Side-chain swaps in a nanobody against a DUF433 protein

The target is a DUF433 domain-containing protein from a Chloroflexota bacterium.

Target sequence: MVATAVHEHRYVHEVPGVNGGYPVVRGTRTPVRSIVEIFRQLDDFDRTAAYFSHLSPEQVRDALEYYIVHPERVDEDQRLNQAAWRRLTGR

Starting nanobody, numbered sequentially along the chain: QVQLVESGGGLVQAGGSLKVSCAASGRDFSNYNMAWFRQAPGKEREFVSGISFFGLPLYADSVKGRFTISRDNTKNTVSLQMDSLKPEDTAVYYCAAIRRSSLLIRSPDAVPYWGQGTQVTVSS

This is the structural model for those sequences.
């Protein structure tokens, strides 16, 4: 198998049954998509890290760097999450 | 809001080196992701290298190991050192600035600000 260049992330992984198997912070159920969403709203790293008080700033940074490298996986999670929410509230 | 000026392009023989630089004007340079894209005649503009507002470098597979990106937030510059140049590296190189909140560095569709480009020509 030809290994693609993989950005190794100490704090991000995918676990079956957690967040639909899409990226979360290790040892938590916090989706990378949620960290990206809050960062986009606040447009400030320190305030984003403070918002996720159960995470260290290093965990938050690693999640954002994961998104920079793997935007497609996280964007798919976002799209599916939005679609599921629409079904629950009535199309 | 942001003006970008590339410099350092030129003609170089295969195997040679060249450094292109991009000077940014405007406020908040440190809050932008910066990238280099290139466009050869008859081809789509393609991602070459980027550097996030965190300083995380990214490289297209075709240039990894040969090109090095850097940024200097005090001088508002981003530079691309290009070593072991090949004729297929011949293109107009464009500097790009992307708001940090976008986080989409590799997509040309996400770029709100482009430079005018600088020609790099690698002769065989």
């Amino acid at each position: 198998m030809v290994a693609t260049a993989v950005h190794e992330h100490r704090y991000v992984h995918e676990v079956p049954g957690v967040n639909g198997g899409y990226p979360v912070v290790r040892g938590t159920r916090t989706p990378v998509r949620s960290i990206v969403e809050i960062f986009r709203q606040l447009d400030d790293f320190d305030r984003t890290a403070a918002y996720f008080s159960h995470l260290s700033p290093e965990q938050v940074r690693d999640a954002l760097e994961y998104y920079i490298v793997h935007p497609e996986r996280v964007d798919e999670d976002q799209r599916l999450n939005q679609a599921a929410w629409r079904r629950l509230t009535g199309r | 809001q942001v003006q970008l000026v590339e410099s350092g392009g030129g003609l170089v023989q295969a195997g040679g080196s060249l450094k292109v630089s991009c000077a940014a004007s405007g406020r908040d340079f440190s809050n932008y992701n910066m990238a280099w894209f290139r466009q050869a005649p008859g081809k789509e503009r393609e991602f070459v290298s980027g550097i996030s507002f965190f300083g995380l470098p990214l490289y297209a597979d075709s240039v990894k190991g040969r090109f090095t990106i850097s940024r200097d937030n005090t001088k508002n510059t981003v530079s691309l050192q290009m070593d072991s140049l090949k004729p297929e590296d011949t293109a107009v190189y464009y500097c790009a600035a992307i708001r940090r909140s976008s986080l989409l560095i590799r997509s040309p569709d996400a770029v709100p600000y482009w430079g005018q480009g600088t020609q790099v020509t690698v002769s065989s």

Every structure and binding outcome here is computed, and nothing has been measured.

The starting nanobody is our working design, and the first mutant changes its CDR3 loop with L104→T and R106→P. L104 rests against target Y67, while R106 hydrogen-bonds to the backbone of target V69. With these swaps in place, the target is predicted to be engaged far worse. No reliable binding pose emerges. Proline lacks arginine's hydrogen-bond donors and threonine offers less nonpolar surface, so either could be responsible.

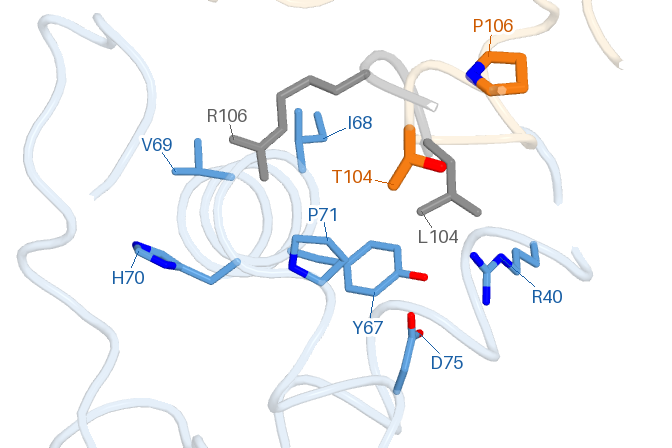
L104→T and R106→P near target Y67 and V69, with old side chains gray, new ones orange and target residues blue. The close-ups each come from a single predicted structure, whose polar contacts are dashed; only those that persist from model to model count as bonds in the text.

Next come S102→K, L103→R and L104→R. The S102 backbone hydrogen-bonds to target R40, L103 nestles against target F39, Y67 and I68, and L104 meets Y67. These swaps are expected to weaken the complex greatly. The pose becomes uncertain, perhaps because a run of positive charges lands near R40, one of them on a nonpolar patch.

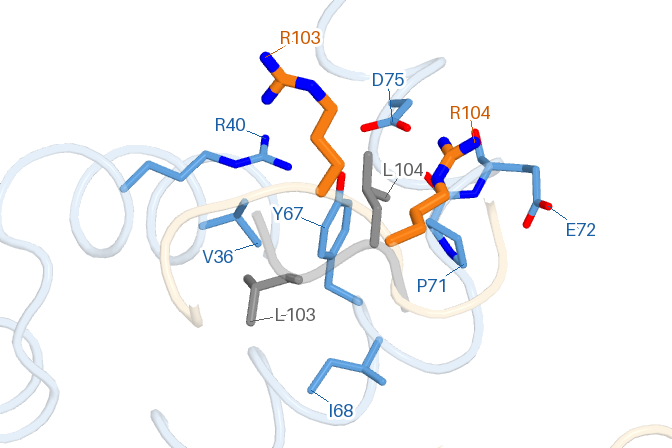
L103→R and L104→R, overlaid on the earlier pose, near target R40, Y67 and I68.

Another mutant combines S52→M, R99→K and R100→N. S52 grazes target I68 and R99 grazes target D43. R100 lies against target F39 and D43, forming a salt bridge with D43 and a hydrogen bond to its backbone. The predicted bottom line is much poorer binding. No placement is convincing. Short, neutral asparagine cannot form the salt bridge, which is a plausible cause, though not an isolated one.

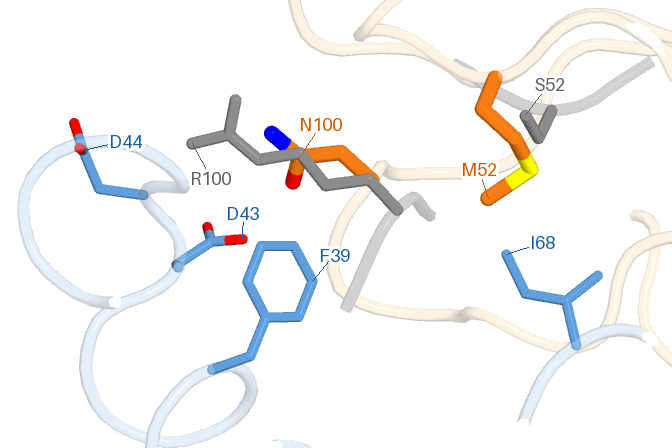
R100→N and S52→M near target F39, D43 and I68.

S52→G and L103→M alter the light touch on target I68 and the leucine against target F39, Y67 and I68. With this pair, modelled engagement is far worse than the working design's. The nanobody finds no dependable pose. Methionine is still nonpolar, so its shape may matter, or glycine may loosen the CDR2 loop.

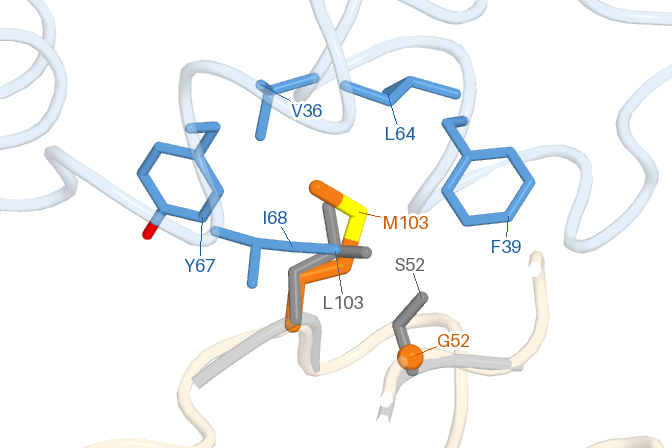
L103→M and S52→G near target F39, Y67 and I68.

L58→W and L104→Y put aromatic rings in place of leucines that contact target I68 and Y67, respectively. Expect a weaker complex. The nanobody adopts a different pose, in which W58 still meets I68 but Y104 has no lasting partner. The larger rings may not fit the original arrangement.

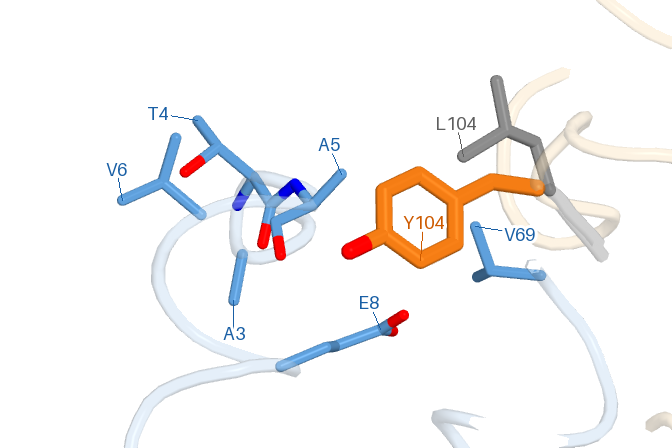
L104→Y, with the old binder overlaid on the new pose, near target T4, V6 and V69.

Now take S52→R and S101→H. S52 brushes target I68, while S101 sits against target D43 and hydrogen-bonds through its backbone to target R40. The computed verdict is much poorer binding. No clear pose is found, possibly because bulky side chains crowd places that held small serines.

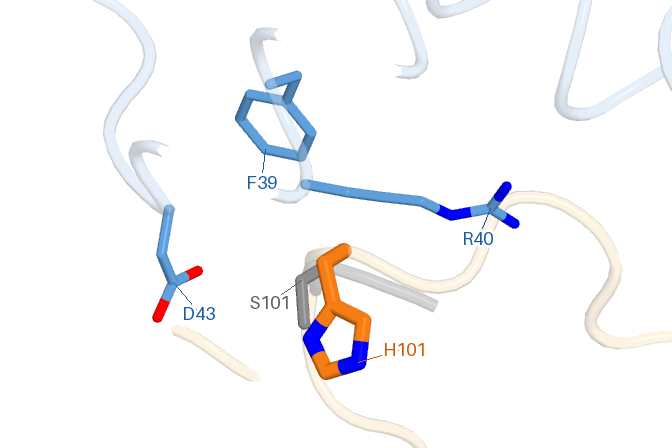
S101→H, overlaid on the earlier pose, near target F39, R40 and D43.

The next mutant carries N33→H, S101→T and L104→R. N33, in CDR1, has no regular target partner, S101 meets target R40 and D43, and L104 leans on target Y67. With these swaps, the target is predicted to be engaged better, and all three enter the working design. H33 grazes target I68, and T101 keeps serine's contacts while adding packing against R40. R104 hydrogen-bonds to Y67 and forms a salt bridge with target D75, which may offset its closeness to positively charged R40. L104→R also appeared in a mutant that fared badly, so a combination's result cannot be assigned to each member.

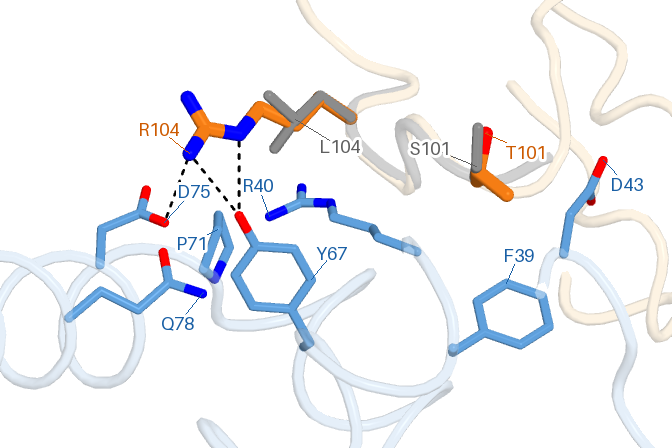
L104→R and S101→T near target R40, D43, Y67 and D75.

On this new background come L58→Y, S102→T and L103→D. L58 contacts target I68, the S102 backbone bonds to target R40, and L103 lies among target V36, F39, Y67 and I68. The swaps are expected to weaken the complex sharply. The pose changes: Y58 retains I68, T102 loses the R40 bond and only skims I68, and D103 ends up against target V69. Burying aspartate in leucine's nonpolar site would probably be costly.

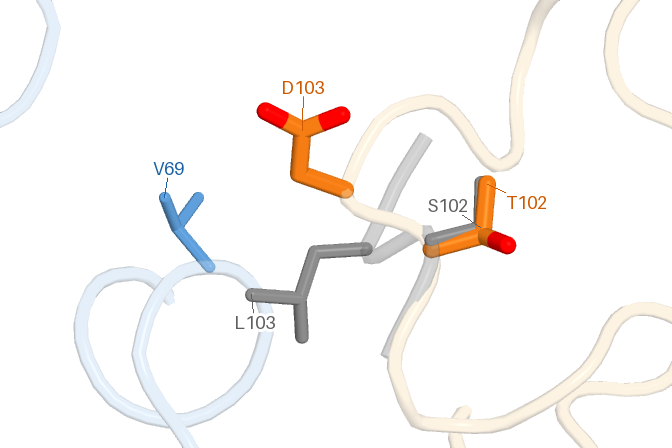
L103→D and S102→T, with the old binder overlaid on the new pose, near target V69.

L56→S and L103→W shrink the residue against target E65 and enlarge the one against target V36, F39, Y67 and I68. The prediction comes down to much poorer binding. The complex has no well-defined arrangement. Tryptophan may be too large for this site, and serine gives up leucine's packing surface.

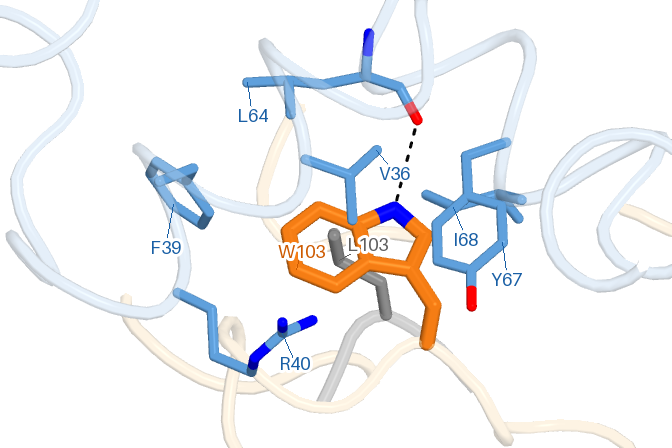
L103→W near target V36, F39, Y67 and I68.

Consider T101→R, L103→D and R104→N. T101 contacts target R40 and D43, L103 covers the nonpolar patch around target Y67, and R104 bonds to Y67 and target D75. With these in place, computed engagement is far worse. No trustworthy pose remains. Likely liabilities include an arginine beside R40, an acid on the nonpolar patch and the loss of the D75 salt bridge.

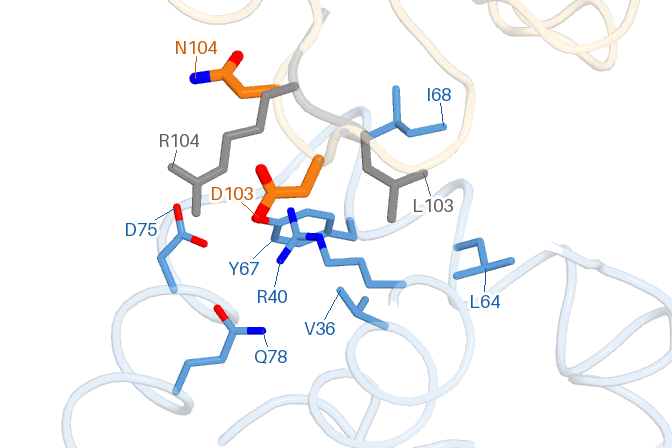
L103→D and R104→N, overlaid on the earlier pose, near target Y67, I68 and D75.

F54→L and L103→P come next. F54, in CDR2, lies against target F45, R61, L64 and E65, and L103 against target V36, F39, Y67 and I68. This pair is expected to strengthen the complex, and both swaps join the working design. The pose shifts. L54 contacts F45 and R61 and hydrogen-bonds to R61 through its own backbone, while P103 meets Y67, I68 and target P71. Elsewhere in the nanobody, H33 settles against I68, R106 bonds to the I68 backbone, and T101 trades target R40 for F39, while L58 largely releases I68. Compact, nonpolar proline may steady the loop, or the smaller residue at 54 may allow a better seating.

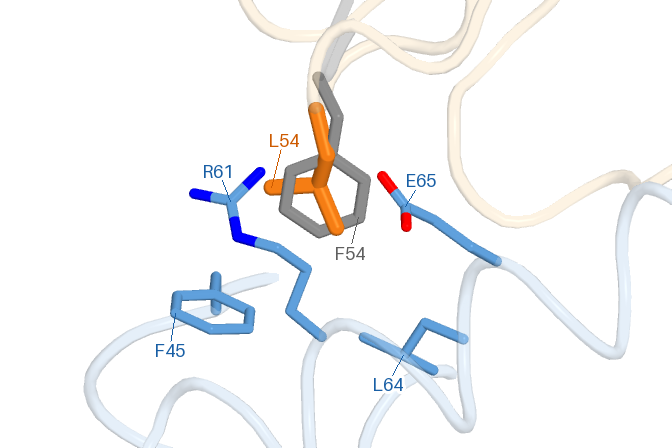
F54→L near target F45, R61, L64 and E65.

From here we try L56→F, L58→V and R100→Y. L56 contacts target E65, L58 skims target V2, I68 and V69, and R100 lies against target F39 while pairing with target D43. The modelled result is much poorer binding. The pose is unresolved. Tyrosine could cover F39 but cannot complement the charge on D43, and the CDR2 swaps may also contribute.

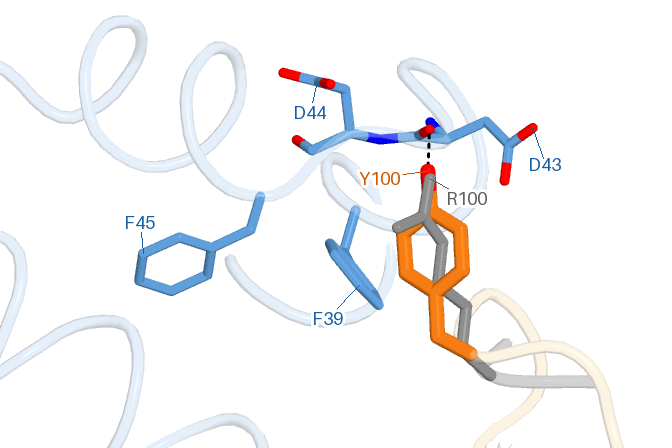
R100→Y near target F39, D43 and F45.

L58→F and R100→V revisit the leucine brushing target V2, I68 and V69 and the arginine holding target F39 and D43. With these swaps, the target is predicted to be engaged far worse. Again no credible pose appears. Valine, like asparagine and tyrosine, removes the positive charge at 100, strengthening the suspicion that the salt bridge matters.

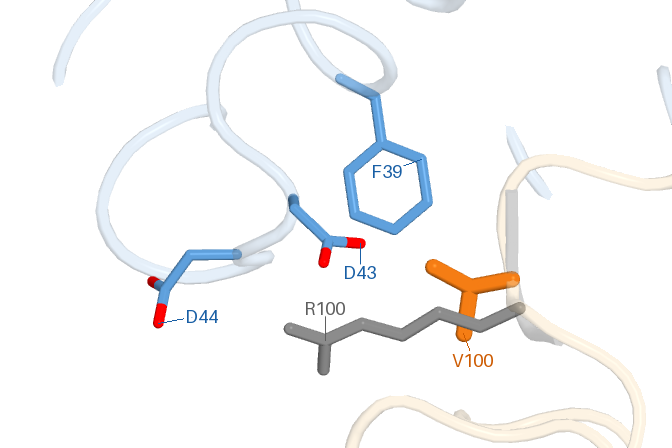
R100→V near target F39, D43 and D44.

H33→L and T101→V change the histidine against target I68 and the threonine against target F39 and D43. Expect a much weaker complex. The nanobody cannot be placed with confidence. Valine is close to threonine in shape but has no hydroxyl, and leucine lacks histidine's polar ring. Polarity may matter at either position, though the contacts do not explain so large a drop.

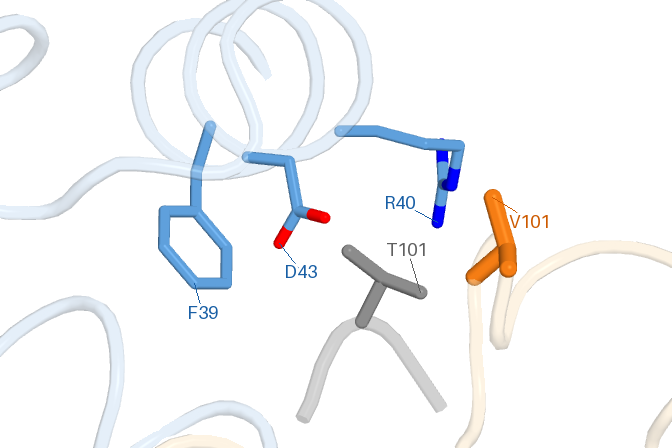
T101→V, overlaid on the earlier pose, near target F39, R40 and D43.

Now come R99→Y and R100→K. R99 has no persistent target contact at this point, whereas R100 meets target F39 and D43, with its salt bridge and its bond to the D43 backbone. The predicted bottom line is improved binding, and the working design takes both swaps. K100 preserves all of arginine's interactions, Y99 rests against D43 and hydrogen-bonds to it, and T101 moves from D43 to target R40. The gain plausibly comes from giving D43 another partner while keeping a long, positive side chain at 100.

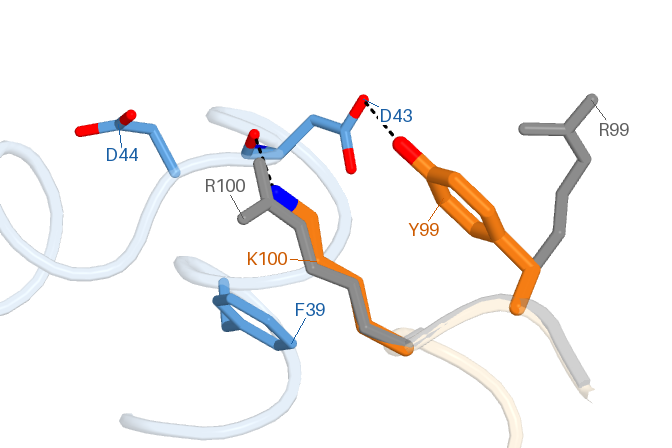
R100→K and R99→Y near target F39, D43 and D44.

D109→A and P112→D alter CDR3 residues that make no sustained target contact. With them in place, modelled engagement is about as good as before, and the working design stays as it is. Neither new residue finds a partner, which probably explains the indifference, although P103 loses target I68 and R106 loses its bond to target V69.

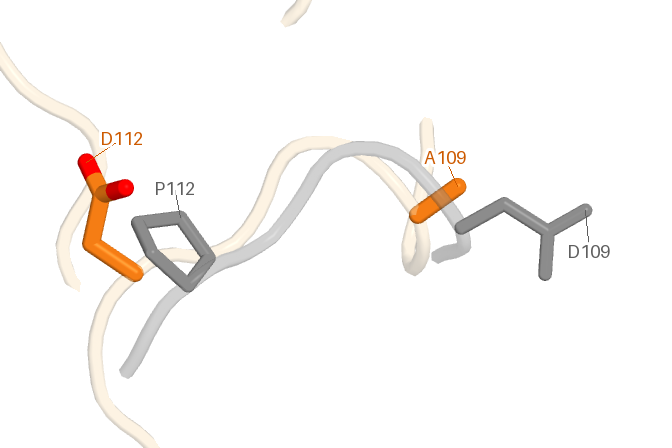
D109→A and P112→D, with no target residue close enough to be drawn.

D28→T, in CDR1, is paired with P112→D, and neither original residue holds on to the target. These swaps are expected to leave the complex's strength about unchanged, and they are not kept. The replacements also stay off the interface, and the renewed loss of R106's bond to target V69 seems to cost little.

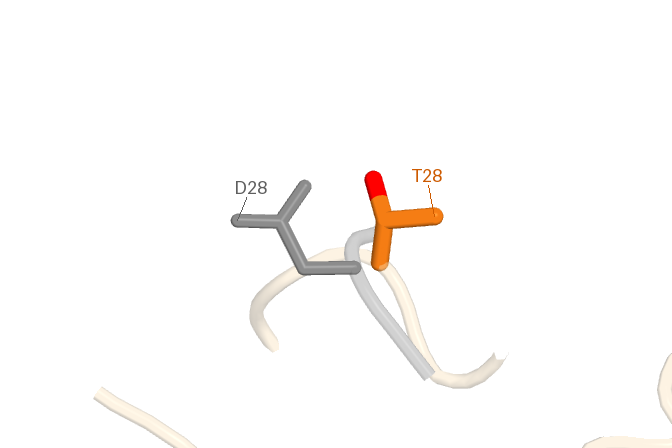
D28→T, with no target residue close enough to be drawn.

The best design overall therefore carries N33→H, F54→L, R99→Y, R100→K, S101→T, L103→P and L104→R. It is predicted to bind far better than the starting nanobody, with a confidently modelled interface.

Final sequence: QVQLVESGGGLVQAGGSLKVSCAASGRDFSNYHMAWFRQAPGKEREFVSGISFLGLPLYADSVKGRFTISRDNTKNTVSLQMDSLKPEDTAVYYCAAIYKTSPRIRSPDAVPYWGQGTQVTVSS

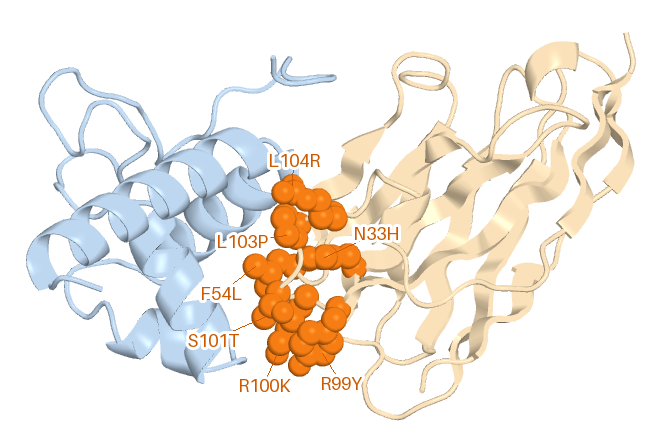
The whole final complex, with the target pale blue, the nanobody pale orange and side chains that differ from the start as orange spheres.

For this target, the predictions favor a long, positive side chain at nanobody position 100 to lie against target F39 and pair with target D43, supported by a hydrogen-bonding tyrosine at 99 and a small hydroxyl-bearing residue at 101. They favor covering target Y67, I68 and P71 with compact, nonpolar P103, while nanobody H33 and I105 add to the packing around I68 and R106 bonds to the backbone of target I68 and V69. In CDR2, F53 covers target F39, L54 meets target F45, R61 and L64, and L56 meets target E65. R104 is retained, although its earlier contacts are not evident in the final interface.

The predictions argue against removing the charge at nanobody position 100, putting charge or bulk at 103, enlarging 101 beyond threonine, or replacing S52 or L58 in the ways tried. Because swaps always came in groups, these are patterns across mutants rather than proven effects of single residues.